# A nanobody against a sigma-70 region 4 protein

Target, an RNA polymerase sigma-70 region 4 domain-containing protein from an Oscillospiraceae bacterium: MTEKKVLSEDIKKVEEYLKGYSLNRKLVELEKYEKEYFGGDEAEWEQELPAELPLARVRMFEIRHFVMGLENCEEKLLLYYHYIKGESMENCAELLGVSRSTAYRIKDRALSLAARSYAVS

Starting nanobody: EVQLVESGGGLVQAGESLRLSCAASGSISGAYVMGWYRQPPGKQREGVAAISSVNWTDYAESVKGRFAISKANAKNTVYLQMNSLRPEDTAVYYCKVHDFSGEYWGQGTQVTVSS

Backbone model:
């Protein structure tokens, strides 16, 4: 079976998808804040902040589910702490007990494997 | 590239049901979410329902208990069953898919609910 070649562009798309977790969490938090302090008054605020709550929450779940389903423990923990919990790569290295350069290699390996397993056809 | 085709819209009376379908052509990659948005007349597009690759779902509060989202994995198709329709459900309904490669939108299907 011939392995698909992974392009750096595909790896970047996977990383952007994973970064969606934090973005969607911030969107959910912003919409909650806006409704509590400004909402209920009229449509103008709601029109500027699209109500994406059901899709944002499902995207967060799907991204977390993908990360938690990874087989390699180092890759799983690295992606979880970095993309889900929002830790810096330096903190991720400390949490995993590895050097900073090793943490980046773990991240690159995880993103590459994800890109190969789910490559855009 | 993924292309999305919606069907099932139409004109119905309040209290009736409709079922929307959205078929995706091409390959959907990775962890994905499928969902439905709607745009009521003169208003912004709003999220209605979403389903994950493993059938986890969520709904806008205004449609909980009346709408149900589901999918057919073998056909890359997502469905929206809309029961107990109300005039305020009148909108263009859009299918959306988000996977590793990006976000994809359908062209929309009109749903009109008369009182």
């Amino acid at each position: 079976m011939t392995e698909k070649k992974v392009l750096s562009e595909d790896i970047k798309k996977v990383e952007e998808y994973l970064k969606g977790y934090s973005l969607n969490r911030k969107l959910v938090e912003l919409e909650k804040y806006e409704k509590e302090y400004f909402g209920g008054d009229e449509a103008e605020w709601e029109q500027e902040l699209p109500a994406e709550l059901p899709l944002a929450r499902v995207r967060m779940f799907e991204i977390r589910h993908f990360v938690m389903g990874l087989e390699n423990c180092e890759e799983k923990l690295l992606l979880y702490y970095h993309y889900i919990k929002g830790e810096s790569m330096e903190n991720c290295a400390e949490l995993l007990g590895v050097s900073r350069s090793t943490a980046y290699r773990i991240k690159d390996r995880a993103l590459s494997l994800a890109a190969r397993s789910y490559a855009v056809s | 590239e993924v292309q999305l085709v919606e069907s099932g819209g139409g004109l119905v009376q309040a209290g009736e049901s409709l079922r929307l379908s959205c078929a995706a052509s091409g390959s959907i990659s990775g962890a994905y979410v499928m969902g439905w948005y709607r745009q009521p007349p003169g208003k912004q597009r709003e999220g209605v329902a979403a389903i994950s690759s493993v059938n986890w779902t969520d709904y806008a509060e205004s449609v909980k208990g009346r709408f149900a989202i589901s999918k057919a994995n073998a056909k890359n198709t997502v469905y929206l069953q809309m029961n107990s329709l109300r005039p305020e459900d009148t909108a263009v309904y859009y299918c959306k898919v988000h996977d590793f490669s990006g976000e994809y939108w359908g062209q929309g299907t009109q749903v009109t609910v008369s009182s």

The site is mostly helical. The nanobody's CDR1, CDR2 and framework meet the target's stretch from P54 to F66, while CDR3 reaches the target's V14, Y17, R59, F66 and Y118. Numbering runs sequentially along each chain rather than by an antibody scheme, and every mutation is in the nanobody.

All structures and binding effects here come from computation, and none from measurement.

## The loops around the target's E62 and R59

Round 1. What happens with Y32->T and G35->R in CDR1, plus S53->G in CDR2?

Prediction: The modelled interaction gets much weaker, with no reliable placement of the nanobody. Y32's backbone and S53 both hydrogen-bond to the target's E62 in the starting design. Glycine removes the serine hydroxyl, and arginine may crowd the target's L55.

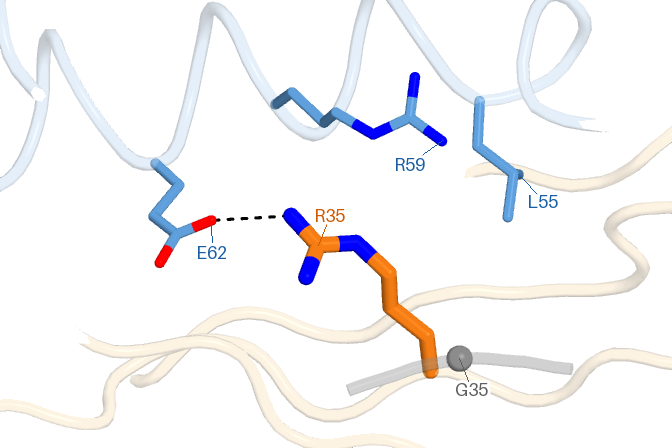
G35->R near the target's L55, R59 and E62, with the old side chain gray, the new one orange and target residues blue. Each close-up shows one of several predicted models, with close polar atoms joined by dashes; the text counts only contacts that most of the models share.

Round 2. How do H98->Y and F100->I fare in CDR3?

Prediction: The pair is predicted to be advantageous and is carried forward. Y98 keeps histidine's contact with the target's Y17 and adds R59, whose charged group suits an aromatic face. I100 lies against the same hydrophobic patch as phenylalanine: the target's V14, Y17, F66 and Y118.

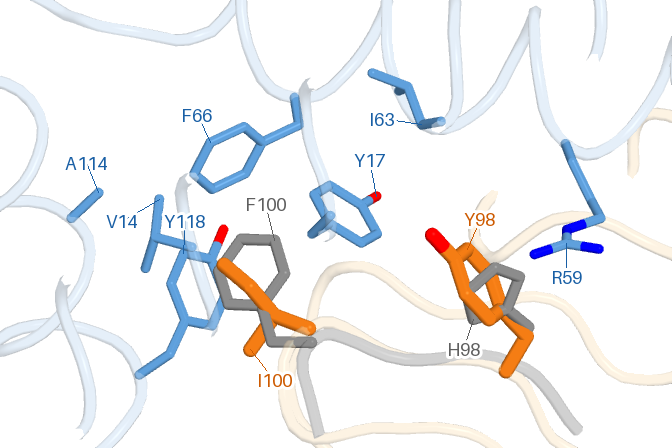
F100->I and H98->Y with the target's V14, Y17, R59, F66 and Y118.

Round 3. What about G30->S in CDR1, A50->R in CDR2 and Y98->H?

Prediction: This is expected to be a far weaker binder than the best design so far, and it finds no dependable pose. A50 sits against the target's L55 and V58, probably a poor home for a long, charged side chain.

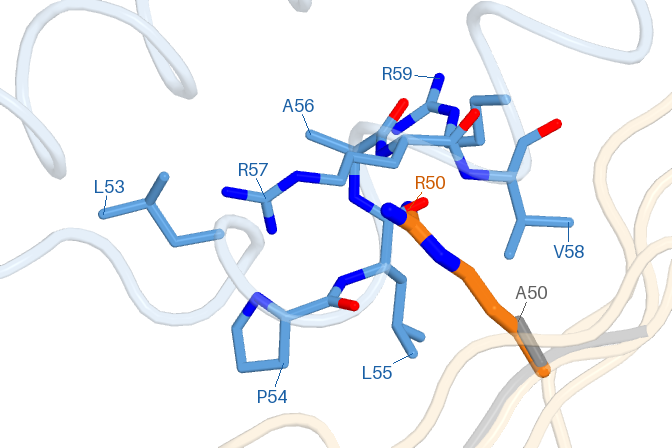
A50->R laid onto the earlier pose, near the target's L55, V58 and R59.

Round 4. Suppose we combine Y32->M, S52->D, Y98->I and S101->D?

Prediction: The set is predicted to be severely damaging, leaving the binding position uncertain. Isoleucine removes the ring facing the target's R59, and aspartate puts a charge where S52 touches the target's F61. Any of the four could be responsible.

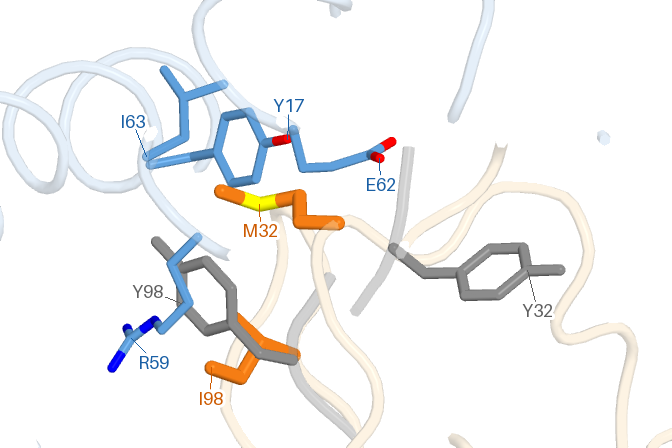
Y98->I and Y32->M laid onto the earlier pose, near the target's Y17, R59 and E62.

## CDR2 and its neighbouring loops

Round 5. Where do A31->G in CDR1, with W56->Y and D58->N in CDR2, lead?

Prediction: The modelled interaction gets stronger, and all three are kept. G31 trades alanine's contacts with the target's F66 and Y118 for a backbone hydrogen bond to Y17. Y56 covers the target's R57, V58 and F61, as tryptophan does. N58 replaces a salt bridge to the target's R57 with a hydrogen bond to the P54 backbone, so that charge pair appears dispensable.

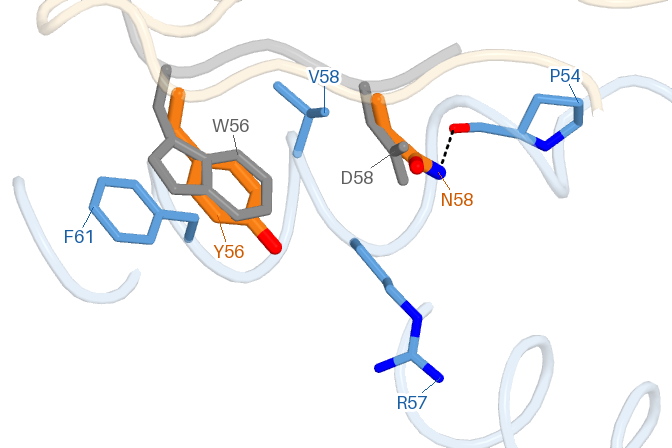
W56->Y and D58->N with the target's P54, R57, V58 and F61.

Round 6. What follows from G31->R, Y56->L and I100->T?

Prediction: A much weaker binder is expected, with no trustworthy pose. Leucine removes the ring beside the target's F61, and threonine brings a hydroxyl to the hydrophobic patch around the target's V14 and F66. Both plausibly cost packing.

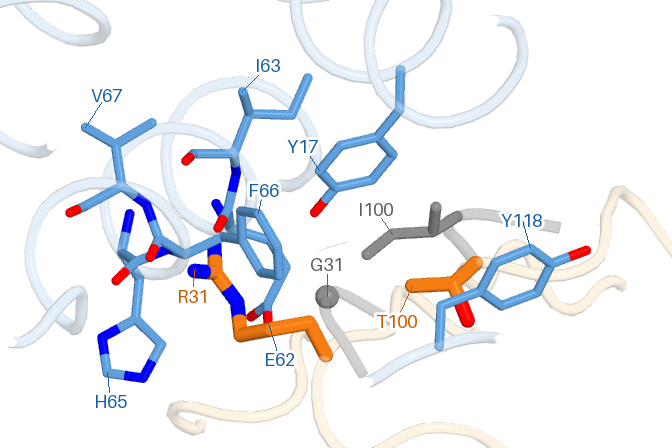
I100->T and G31->R laid onto the earlier pose, near the target's Y17, E62, F66 and Y118.

Round 7. And G31->E, I51->L, N58->R and S101->D?

Prediction: These are predicted to be highly damaging, and the model cannot settle on a complex. Repulsion is one possible reason, since E31 would lie near the target's E62, R58 near its R57, and D101 near its D10.

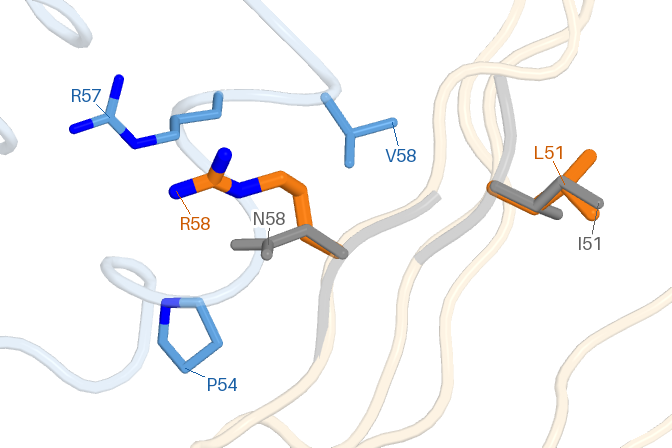
N58->R and I51->L laid onto the earlier pose, near the target's P54, R57 and V58.

## The target's C-terminal end

Round 8. What do S29->T in CDR1 and S101->M in CDR3 do?

Prediction: They are predicted to be tolerated, and the best design so far stands. T29 sits closer against the target's Y118 than serine does. M101 keeps its contact with that residue and extends to the target's D10 and K13. More contact does not always bring a predicted gain.

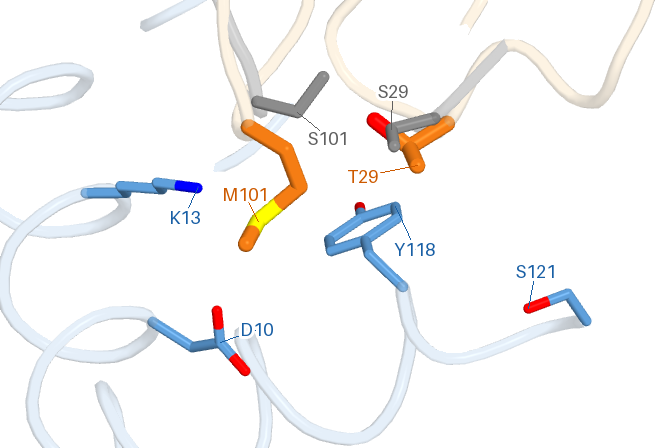
S101->M and S29->T with the target's D10, K13, Y118 and S121.

Round 9. Now take Y32->F, I51->V, D99->Y and S101->M. What is the result?

Prediction: This is expected to be a stronger binder, and all four mutations are carried forward. D99 only grazes the target's Y17, whereas Y99 rests on the target's Y118 and V120 and hydrogen-bonds to the Y118 backbone. M101 meets the target's D10, A115 and Y118, and F32's backbone bonds to E62. Position 51 stays marginal.

Elsewhere, the nanobody's V2 reaches the target's V120, and its E103 regains a salt bridge with the target's R59. Y99 is a plausible contributor, though it is not tested alone.

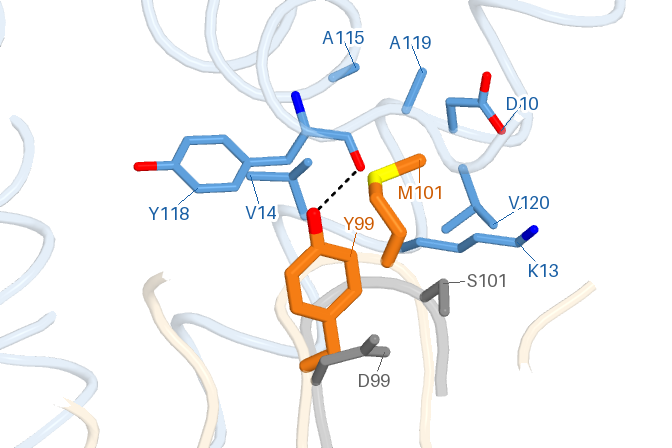
S101->M and D99->Y with the target's D10, A115, Y118 and V120.

Round 10. How does the design respond to G31->R, F32->Y, Y99->D and M101->L?

Prediction: The modelled interaction gets weaker. R31 gains a hydrogen bond to the target's H65 and contacts with F66 and Y118, while Y32 and L101 keep much of their predecessors' roles. D99, however, gives up the target's Y118 and V120, which may outweigh those gains.

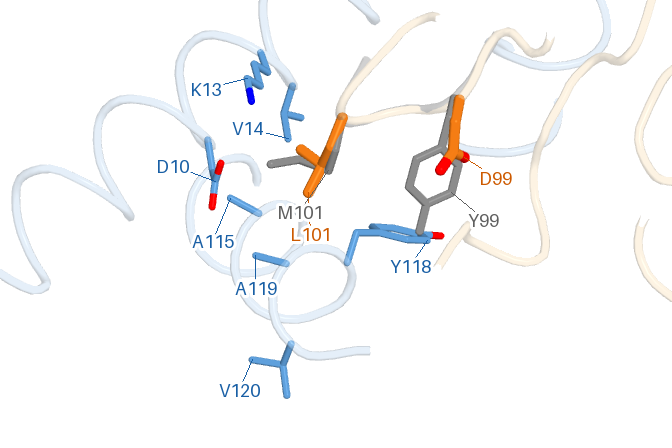
M101->L and Y99->D with the target's D10, Y118, A119 and V120.

## The face along the target's L55, V58 and R59

Round 11. What comes of S52->R and Y98->N?

Prediction: The pair is predicted to be very damaging, and no convincing pose emerges. Arginine may be too large for serine's place beside the target's F61, and asparagine has no ring to lay against the target's R59.

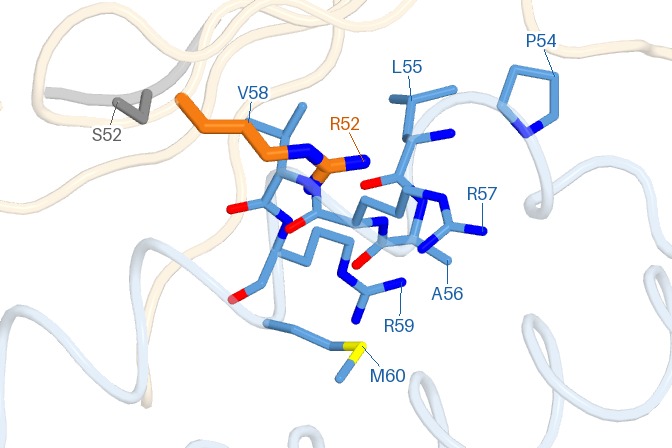
S52->R laid onto the earlier pose, near the target's L55, R57, V58 and R59.

Round 12. How about A50->W, S52->T and N58->Y, all in CDR2?

Prediction: A weaker binder is expected. W50 keeps the target's L55 but loses V58. T52 and Y58 move onto that valine, abandoning the target's F61 and the bond to its P54 backbone, respectively. The framework's G47 also loses its backbone bond to the target's A51, suggesting that the added bulk shifts this face.

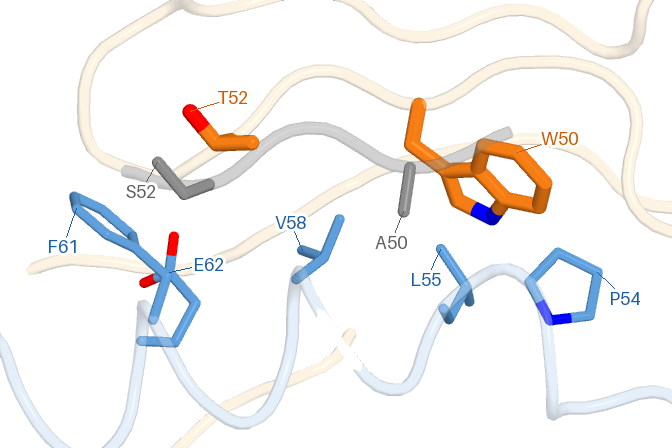
A50->W and S52->T with the target's L55, V58 and F61.

Round 13. What if we make G35->V, Y98->R and Y99->H?

Prediction: The modelled interaction gets far weaker. V35 gains contact with the target's L55, and H99 stays on its Y118 and V120 but lacks tyrosine's hydrogen bond. R98 puts a positive charge beside the target's R59, and the E103 salt bridge to that arginine disappears. Repulsion is a likely contributor.

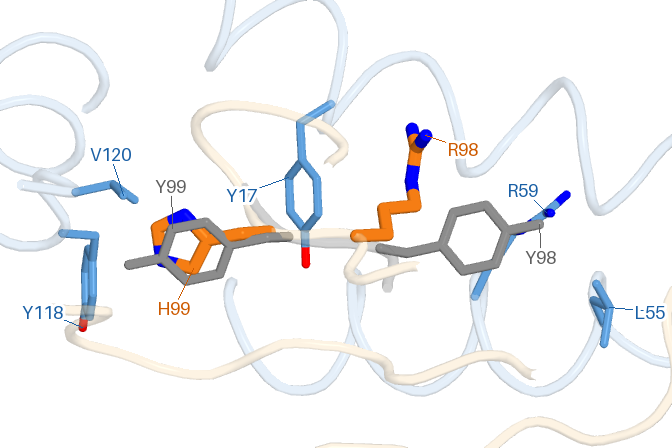
Y99->H and Y98->R with the target's R59, Y118 and V120.

## CDR1 and CDR3 beside the target's Y118

Round 14. What effect do I28->Y and S29->N have in CDR1?

Prediction: The pair is predicted to be tolerated, without displacing the best design so far. Y28 loosens isoleucine's contact with the target's V120, while N29 adds a hydrogen bond to the target's S117 backbone. Gains and losses may cancel.

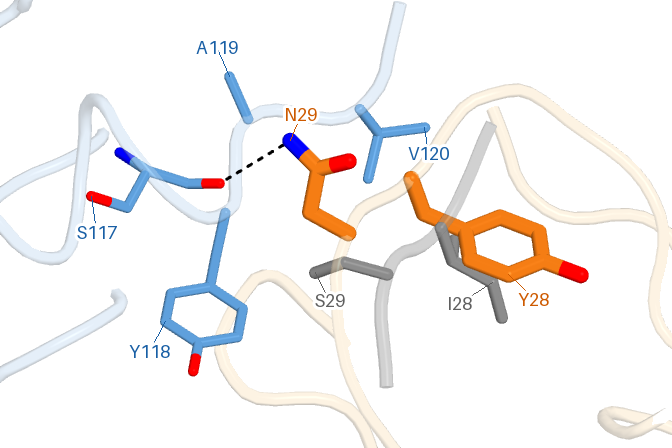
S29->N and I28->Y with the target's S117, Y118, A119 and V120.

Round 15. And S29->F, S53->F and Y99->Q?

Prediction: This is expected to be a much weaker binder. F29 picks up the target's Y118 and V120, but Q99 lets go of both. F53 loses serine's hydrogen bonds to the target's E62, and F32's backbone bond goes too, leaving that carboxylate short of partners.

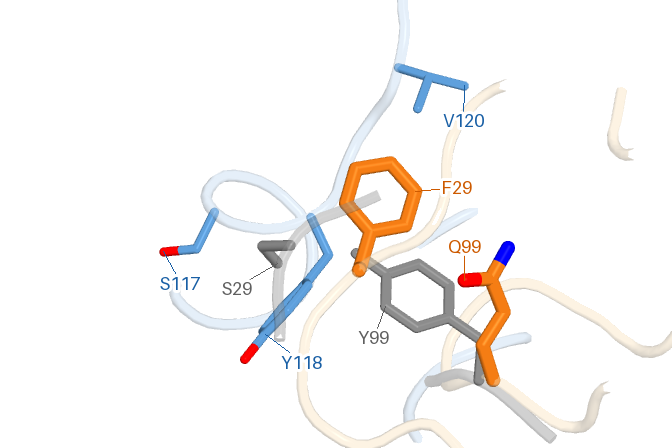
Y99->Q and S29->F with the target's S117, Y118 and V120.

Round 16. What do Y99->D and M101->L do without other mutations?

Prediction: They are predicted to be damaging. D99 again withdraws from the target's Y118 and V120, and L101 exchanges the target's A115 and Y118 for K13 and A119. Round 10's CDR1 mutations are thus not needed for a predicted loss.

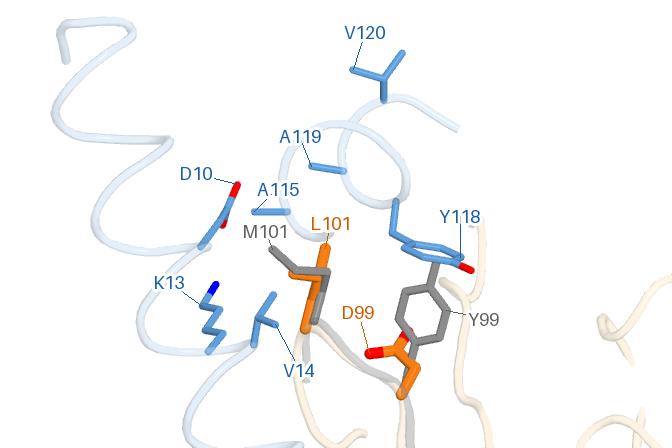
M101->L and Y99->D with the target's K13, A115, Y118 and V120.

Round 17. What happens when N58->D, Y99->D and I100->F restore three starting residues?

Prediction: The modelled interaction gets weaker. D58 recovers its salt bridge with the target's R57, and F100 covers the same patch as isoleucine. D99 loses the target's Y118 and V120. M101 is retained here, which strengthens the inference that position 99 matters.

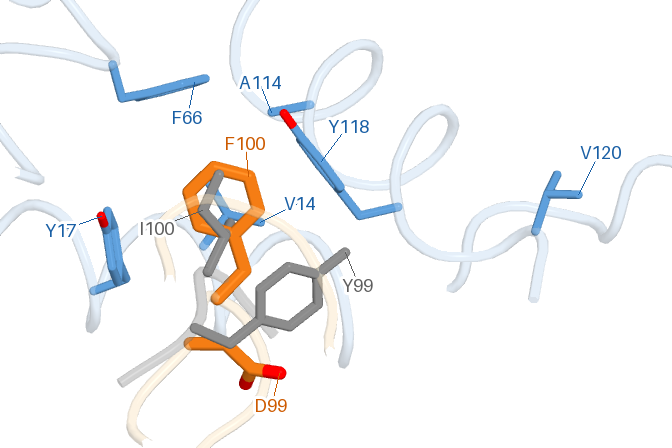
I100->F and Y99->D with the target's V14, Y17, F66, Y118 and V120.

Round 18. How do Y99->N and M101->I compare?

Prediction: The result is expected to be a weaker binder. N99 merely brushes the target's Y17 and Y118, while I101 keeps Y118 but exchanges the target's D10 and A115 for K13. Neutral asparagine gives the same kind of loss as aspartate, so the missing tyrosine seems more relevant than charge.

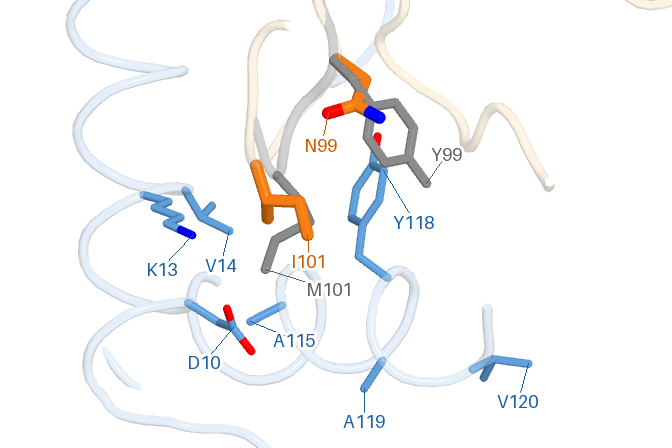
M101->I and Y99->N with the target's D10, K13, A115, Y118 and V120.

## What this target wants

The best design overall comes from round 9. It carries A31->G, Y32->F, I51->V, W56->Y, D58->N, H98->Y, D99->Y, F100->I and S101->M. It is predicted to bind far more strongly than the start, with a confidently modelled interface.

Final nanobody: EVQLVESGGGLVQAGESLRLSCAASGSISGGFVMGWYRQPPGKQREGVAAVSSVNYTNYAESVKGRFAISKANAKNTVYLQMNSLRPEDTAVYYCKVYYIMGEYWGQGTQVTVSS

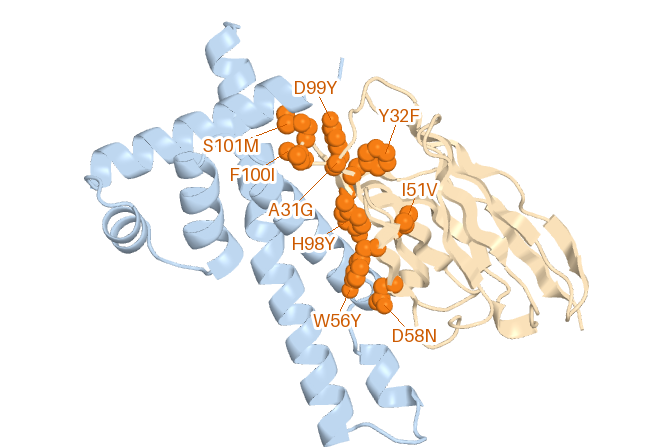
The whole final complex, with the target pale blue, the nanobody pale orange and side chains that differ from the start as orange spheres.

In CDR3, the predictions favor tyrosine at 98 against the target's R59, tyrosine at 99 against its Y118 and V120, and a hydrophobic residue at 100 among its V14, Y17, F66 and Y118. Methionine fits at 101, though its own benefit is uncertain, and E103 complements the target's R59.

In CDR2, they favor small residues at 50 and 52, an aromatic ring at 56 over the target's V58 and F61, and asparagine at 58 beside the target's P54. S53 and the backbone of position 32 supply hydrogen bonds to the target's E62, while the nanobody's V33 and Y37 pack on the target's V58 and L55, respectively.

Since mutations come in groups, each preference is an inference. The predictions argue against bulk or charge at 50 and 52, positive charge facing the target's R57 or R59, removing the serine at 53, and giving up the tyrosine at 98 or 99.